# Exploring a minibinder interface on D,D-heptose 1,7-bisphosphate phosphatase

The binder covers a patch formed by a loop and a neighbouring helix of D,D-heptose 1,7-bisphosphate phosphatase from Bacteroidota. Here a phenylalanine, a leucine and two cysteines lie among charged side chains. Everything said below about structures and binding outcomes comes from computational prediction, with nothing measured.

Target sequence: MNKAIFLDRDGVLIDNSEHYYIWETEQLTLIDGVVENLQLLAREGFLLFIVSNQGGISRGLYTKDNILKLHDELIQTFKANHIEITEIAFCPHHPEVEKCFCRKPDSLMIEKLMAKYRISKPDSYFIGDSLSDMDAAEKAGIQGIQIAANQNMFPYLSFLNQ

Starting minibinder, 83 residues: GENEIDEKDQDLIREALRVLTGNPEIAEIELRHLLKVPEKKGARKFLRALRKAYEKRDKELIAKALDEFYRANGYAPISDYIQ

The target loop includes H93 and E98 through C102, and the target helix includes L108, E111, K112 and A115. Each candidate is made from, and compared with, the working design, meaning the best one so far.

## The binder's tail

Hypothetically, would Q83R make this binder worse or better at binding the target?

Result: Neither, by prediction, so the working design stays. The binder's terminal glutamine only grazes target K64. Arginine puts a positive charge near that lysine at no evident cost, perhaps because a chain end can move aside.

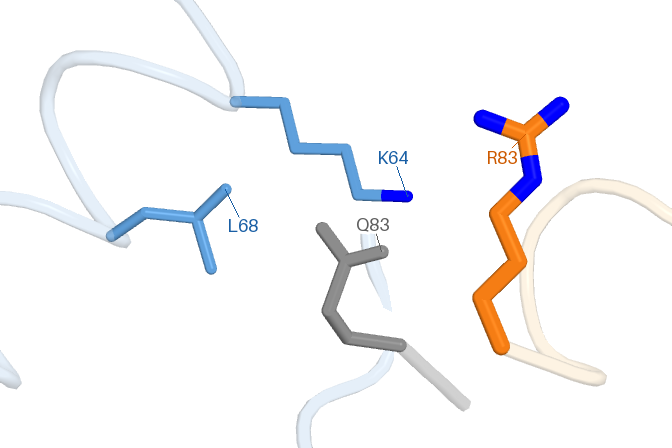
Q83R near target K64 and L68, with the old side chain in gray, the new one in orange and target residues in blue. Each close-up shows one of several predicted models, with close polar atoms joined by dashes; the discussion ignores those that don't recur across predictions.

Should I expect R57G with Y81Q to leave binding intact, or change it?

Result: Predicted binding stays intact, and neither replacement is kept. Binder loop position 57 has no steady target contact in either form. In helix 5, Y81 rests against target H93, C102 and L108, whereas glutamine retains only C102, a loss this candidate tolerates.

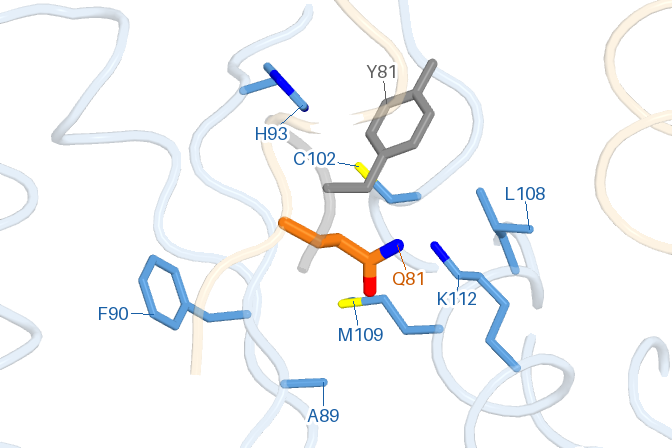
Y81Q with target H93, C102 and L108.

## Facing the target helix

Would the candidate with I29F and Q83Y be a stronger or a weaker binder?

Result: Far weaker, the prediction suggests. I29, in binder helix 2, lies against target E111 and K112, while phenylalanine meets E111 and A115. At the tail, tyrosine loses the faint contact with target K64. The ring at 29 may be too bulky, though the two replacements are not separated.

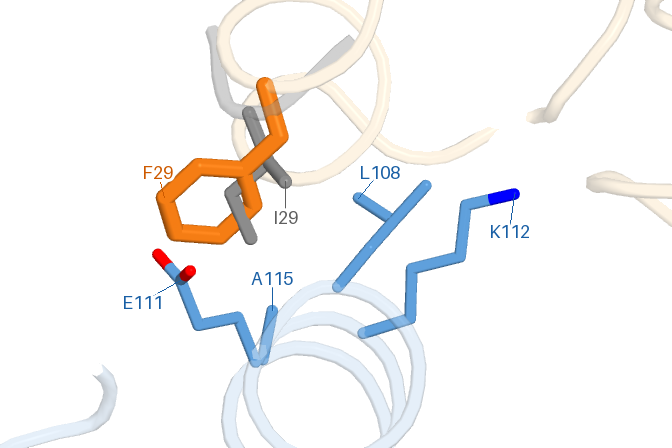
I29F with target E111, K112 and A115.

Does the candidate with E25Y and I29M retain less affinity than the working design?

Result: Yes, it is predicted to retain far less. Position 25, also in binder helix 2, skims target A115 before and after. Methionine at 29 keeps target E111 but loses K112. Isoleucine's compact, branched shape may fit better, although E25Y could share the blame.

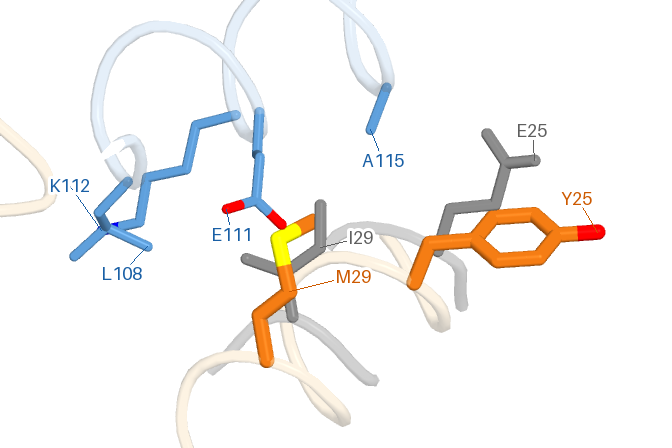
I29M and E25Y with target E111, K112 and A115.

Would I29Y with D80P, hypothetically, make binding worse or better?

Result: Far worse, as modelled. In the working design, I29 contacts target E111 and K112, and D80 hydrogen-bonds to target H93. The candidate cannot be placed reliably, so its contacts are unknown. Tyrosine may crowd the interface, and proline, which cannot make that side-chain bond, may distort helix 5. The starting design remains the working design.

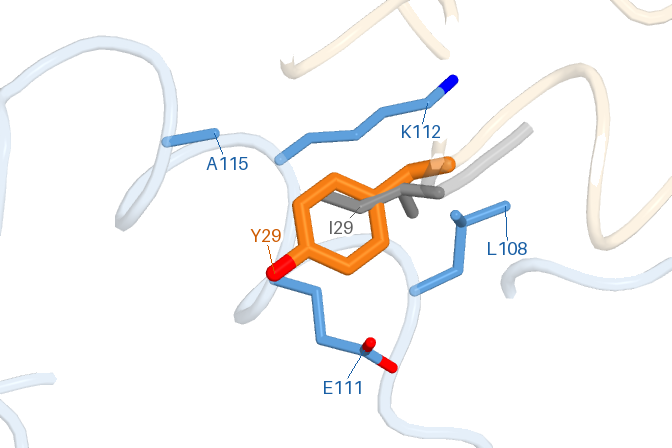
I29Y with target L108, E111, K112 and A115.

## Around target K112 and L108

Should I expect I82R to change binding, or leave it intact?

Result: It changes predicted binding for the better and joins the working design. In binder helix 5, isoleucine only brushes target K112, and arginine brings a like charge close to it. That would ordinarily be unfavorable, so the contacts do not explain the gain.

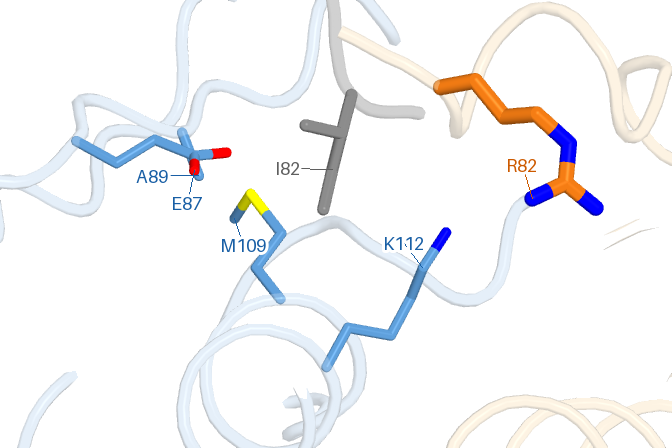
I82R with target E87, M109 and K112.

Would H33L with R82D make a stronger or a weaker candidate?

Result: Neither; it is computed to be equivalent and is not kept. Leucine at binder position 33 preserves packing with target F101 and L108 but loses histidine's hydrogen bond to E111. Aspartate at 82 forms a salt bridge with target K112. These effects may cancel, or both may be small.

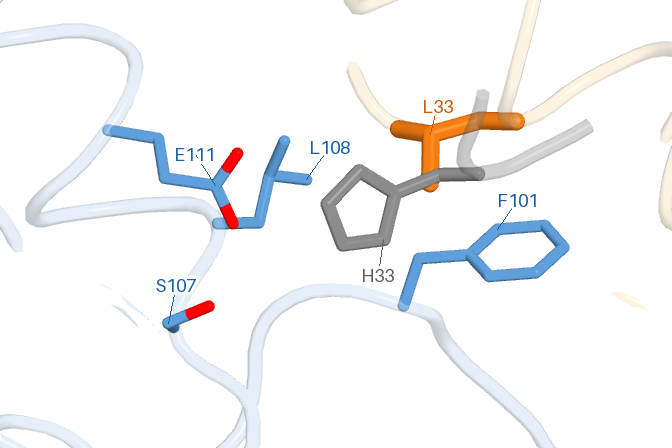
H33L with target F101, L108 and E111.

Does the candidate with E30L and Y70L retain less affinity than the working design?

Result: No, it is predicted to hold more, and both replacements are carried forward. Binder position 30 trades a salt bridge with target K112 for nonpolar contact with L108. In helix 4, leucine at 70 meets target F101 as tyrosine does. Binder Y81 also gains F101, while K36 loses it and I29 loses target K112. A better hydrophobic fit is plausible, but this pair alone cannot apportion the credit.

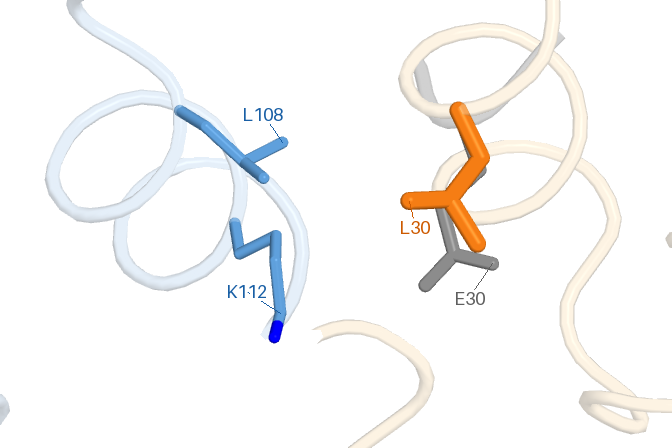
E30L with target L108 and K112.

## Around target F101

Hypothetically, would G74Y with Y75L make binding worse or better?

Result: Worse, by prediction. G74, in a binder loop, makes a backbone-to-backbone hydrogen bond with target K99, whereas tyrosine hardly reaches that residue. Leucine at 75 keeps the contacts with target K99, C100 and F101. Glycine may permit a backbone shape that suits the bond, but its contribution is not isolated.

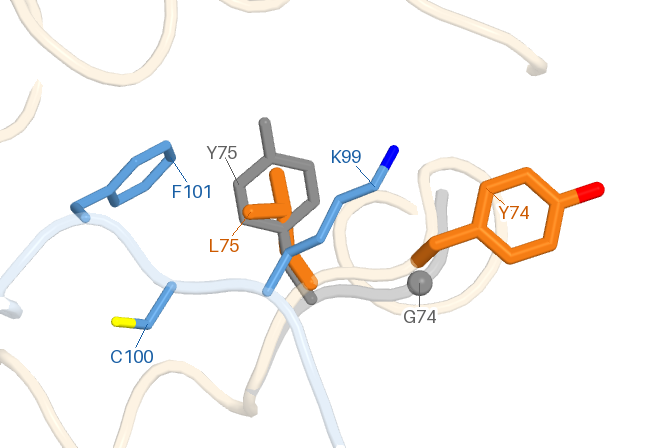
G74Y and Y75L with target K99, C100 and F101.

Should I expect Y75L alone to leave binding intact, or change it?

Result: Expect a change for the worse, so Y75 stays. Both side chains touch target K99, C100 and F101, but a broad aromatic ring may cover this loop more fully. Y75L therefore carries a cost even without G74Y.

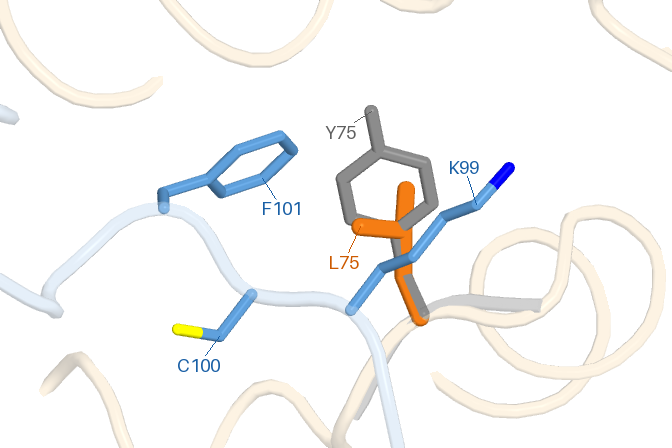
Y75L with target K99, C100 and F101.

Would the candidate with H33Y and V37L bind more strongly or more weakly?

Result: Neither; it seems equivalent in the model and is set aside. Tyrosine at 33 retains packing with target F101 and L108 and the hydrogen bond to E111, adding bonds to S107 and the L108 backbone. Binder loop position 37 touches F101 either way. Extra hydrogen bonds may yield little because polar groups must give up water to form them.

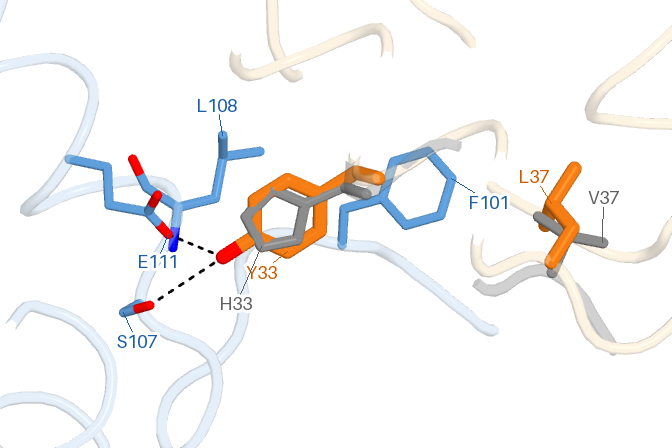
H33Y and V37L with target F101, S107, L108 and E111.

Does the H33F candidate retain less affinity than the working design?

Result: No, its predicted affinity is about the same, and H33 stays. Phenylalanine loses the hydrogen bond to target E111, keeps F101 and L108, and also reaches D106. Every side chain tried at 33 contacts F101 and L108, suggesting that this packing matters more than any particular hydrogen bond.

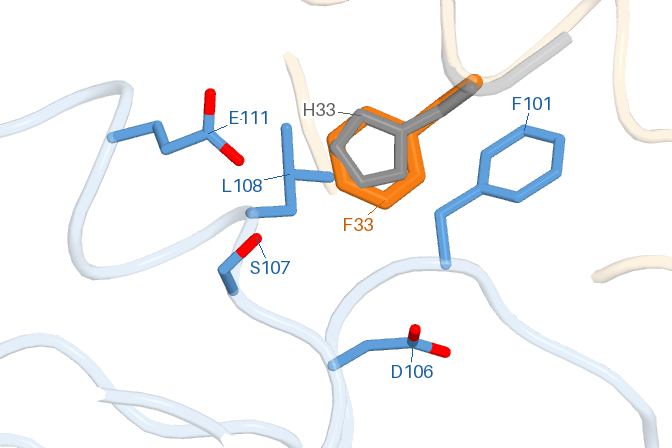
H33F with target F101, D106, L108 and E111.

## The rim of the interface

Would N23H with R82I, hypothetically, make binding worse or better?

Result: Better, as computed, and both enter the working design. Binder loop residue N23 has no settled target contact, while histidine lies against target A115. Position 82 returns to isoleucine, with only glancing contact to target K112 before and after. The added packing at 23 is a plausible cause, though it is not tested alone.

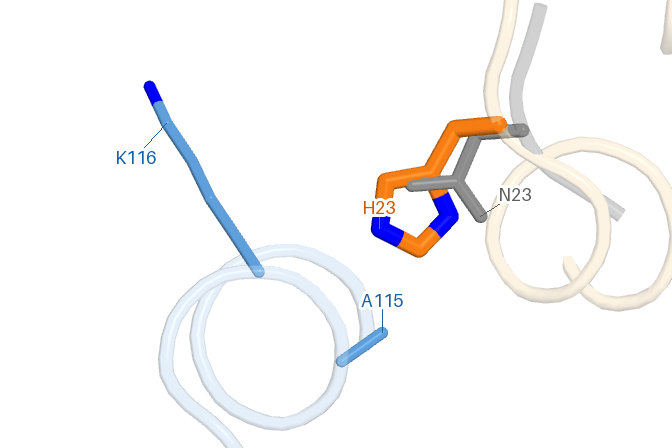
N23H with target A115 and K116.

Should I expect R32Y with A76G to preserve binding, or change it?

Result: Predicted binding changes for the worse, and neither is kept. Tyrosine at binder position 32 gives up the salt bridge to target E111 and finds no steady partner. Glycine at 76 loses alanine's packing with target H93 and its backbone hydrogen bond to K99, possibly by loosening the binder loop. Either replacement could explain the decline.

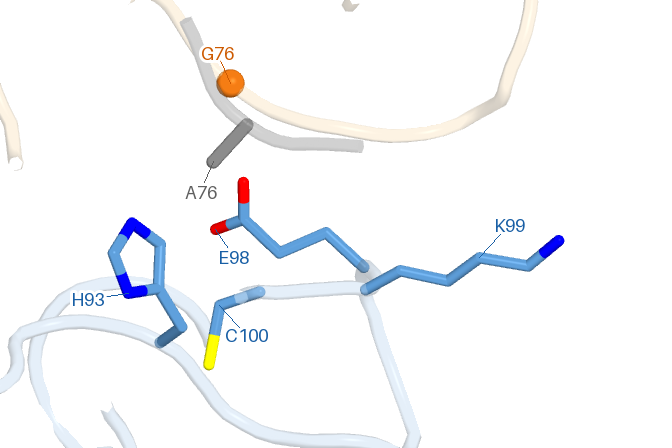
A76G with target H93, E98 and K99.

Would L34F make a stronger or a weaker candidate?

Result: Neither; the predictions are about equal, so L34 stays. This position in binder helix 2 only skirts target F101 with either side chain, and the larger ring appears to find no useful extra surface.

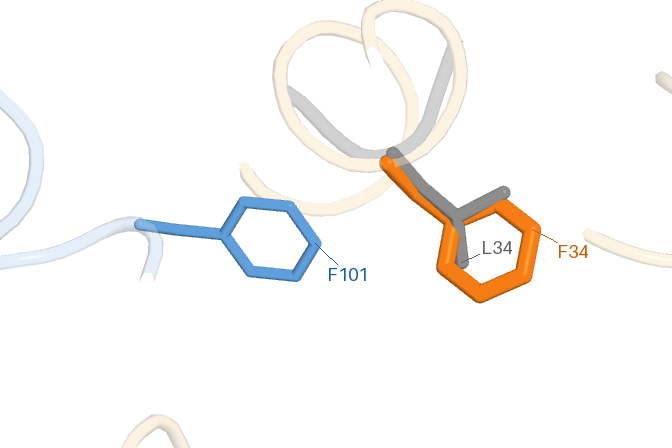
L34F with target F101.

## Binder helices 4 and 5 against the target loop

Does the candidate with H23M and Y81R retain less affinity than the working design?

Result: Yes, far less is predicted. Methionine at 23 only grazes target A115 and K116, and binder E25 also loses its packing with A115. Y81 lies against target C100, F101, C102 and L108; arginine loses C102 but keeps the others and a backbone hydrogen bond to K112. Both weaker rim packing and a charge on a largely nonpolar patch may contribute.

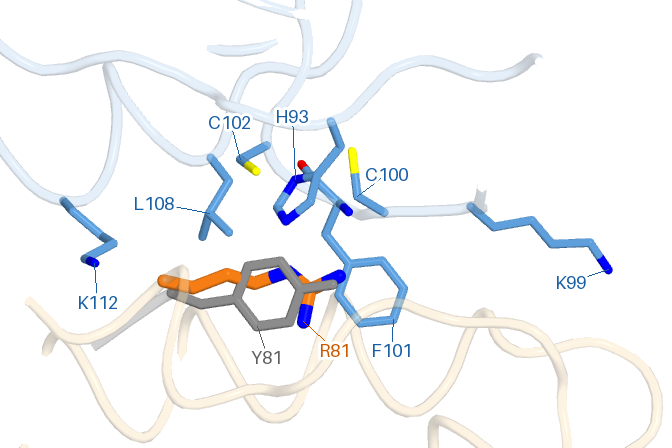
Y81R with target C100, F101, C102, L108 and K112.

Hypothetically, would H33Y with Y81R make binding worse or better?

Result: Worse, in the model, so the working design stands. Tyrosine at 33 again adds hydrogen bonds to target S107 and the L108 backbone. Arginine at 81 loses all of tyrosine's packing, leaving only the backbone bond to target K112. Since H33Y is tolerated alongside V37L, Y81R is the likelier cause.

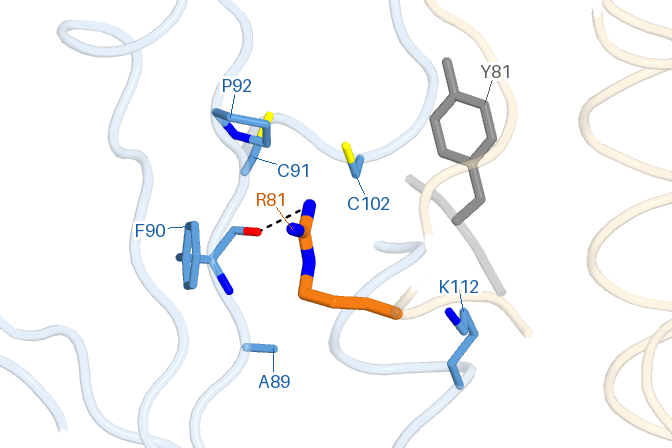
Y81R, with the old binder laid onto the new pose, near target F90, P92, C102 and K112.

Should I expect L70Y to leave binding intact, or change it?

Result: Expect it to change for the worse, so L70 stays. Both side chains contact target F101, so the contacts alone do not explain the difference; the smaller leucine may fit more comfortably. This reversal isolates a benefit of L70 in the working design, while leaving the contribution of E30L unresolved.

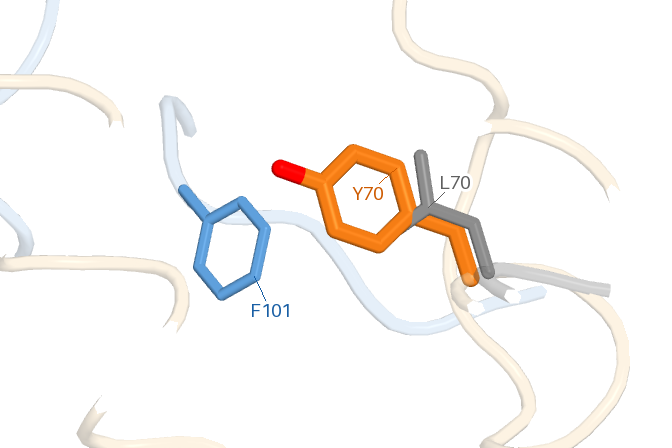
L70Y with target F101.

## The interface as a whole

The best design carries N23H, E30L and Y70L, with position 82 back at isoleucine. It ranks far above the start in predicted binding, and its interface is modelled with confidence.

Final sequence: GENEIDEKDQDLIREALRVLTGHPEIAEILLRHLLKVPEKKGARKFLRALRKAYEKRDKELIAKALDEFLRANGYAPISDYIQ

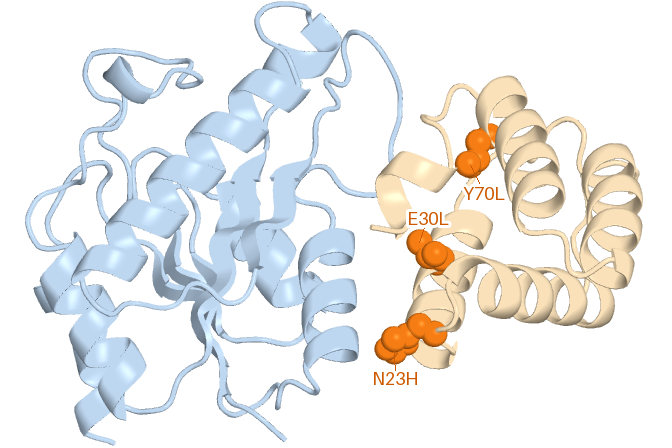
The whole final complex, with the target in pale blue, the binder in pale orange and side chains that differ from the start as orange spheres.

The predictions favor a binder that surrounds target F101 and L108 with well-fitted, largely nonpolar side chains. The clearest preferences are leucine over tyrosine at binder position 70 and tyrosine over leucine at 75. Binder L30, V37 and Y81 extend this packing, while position 33 appears to accept histidine, leucine, phenylalanine or tyrosine.

Around that centre, the evidence comes from paired replacements and is less certain. Along the target helix, it favors compact, branched I29, positively charged R32 opposite target E111, and H23 against target A115. Along the target loop, it favors keeping the small binder residues G74 and A76, whose backbones bond to target K99, and D80, which bonds to target H93.

The predictions caution against aromatic residues or methionine at binder position 29, proline at 80 and arginine at 81, although each appears only with another replacement and glutamine at 81 is tolerated in an early candidate. They also give little reason to add hydrogen bonds or salt bridges for their own sake: on this surface, they tend to favor side chains whose shape fits.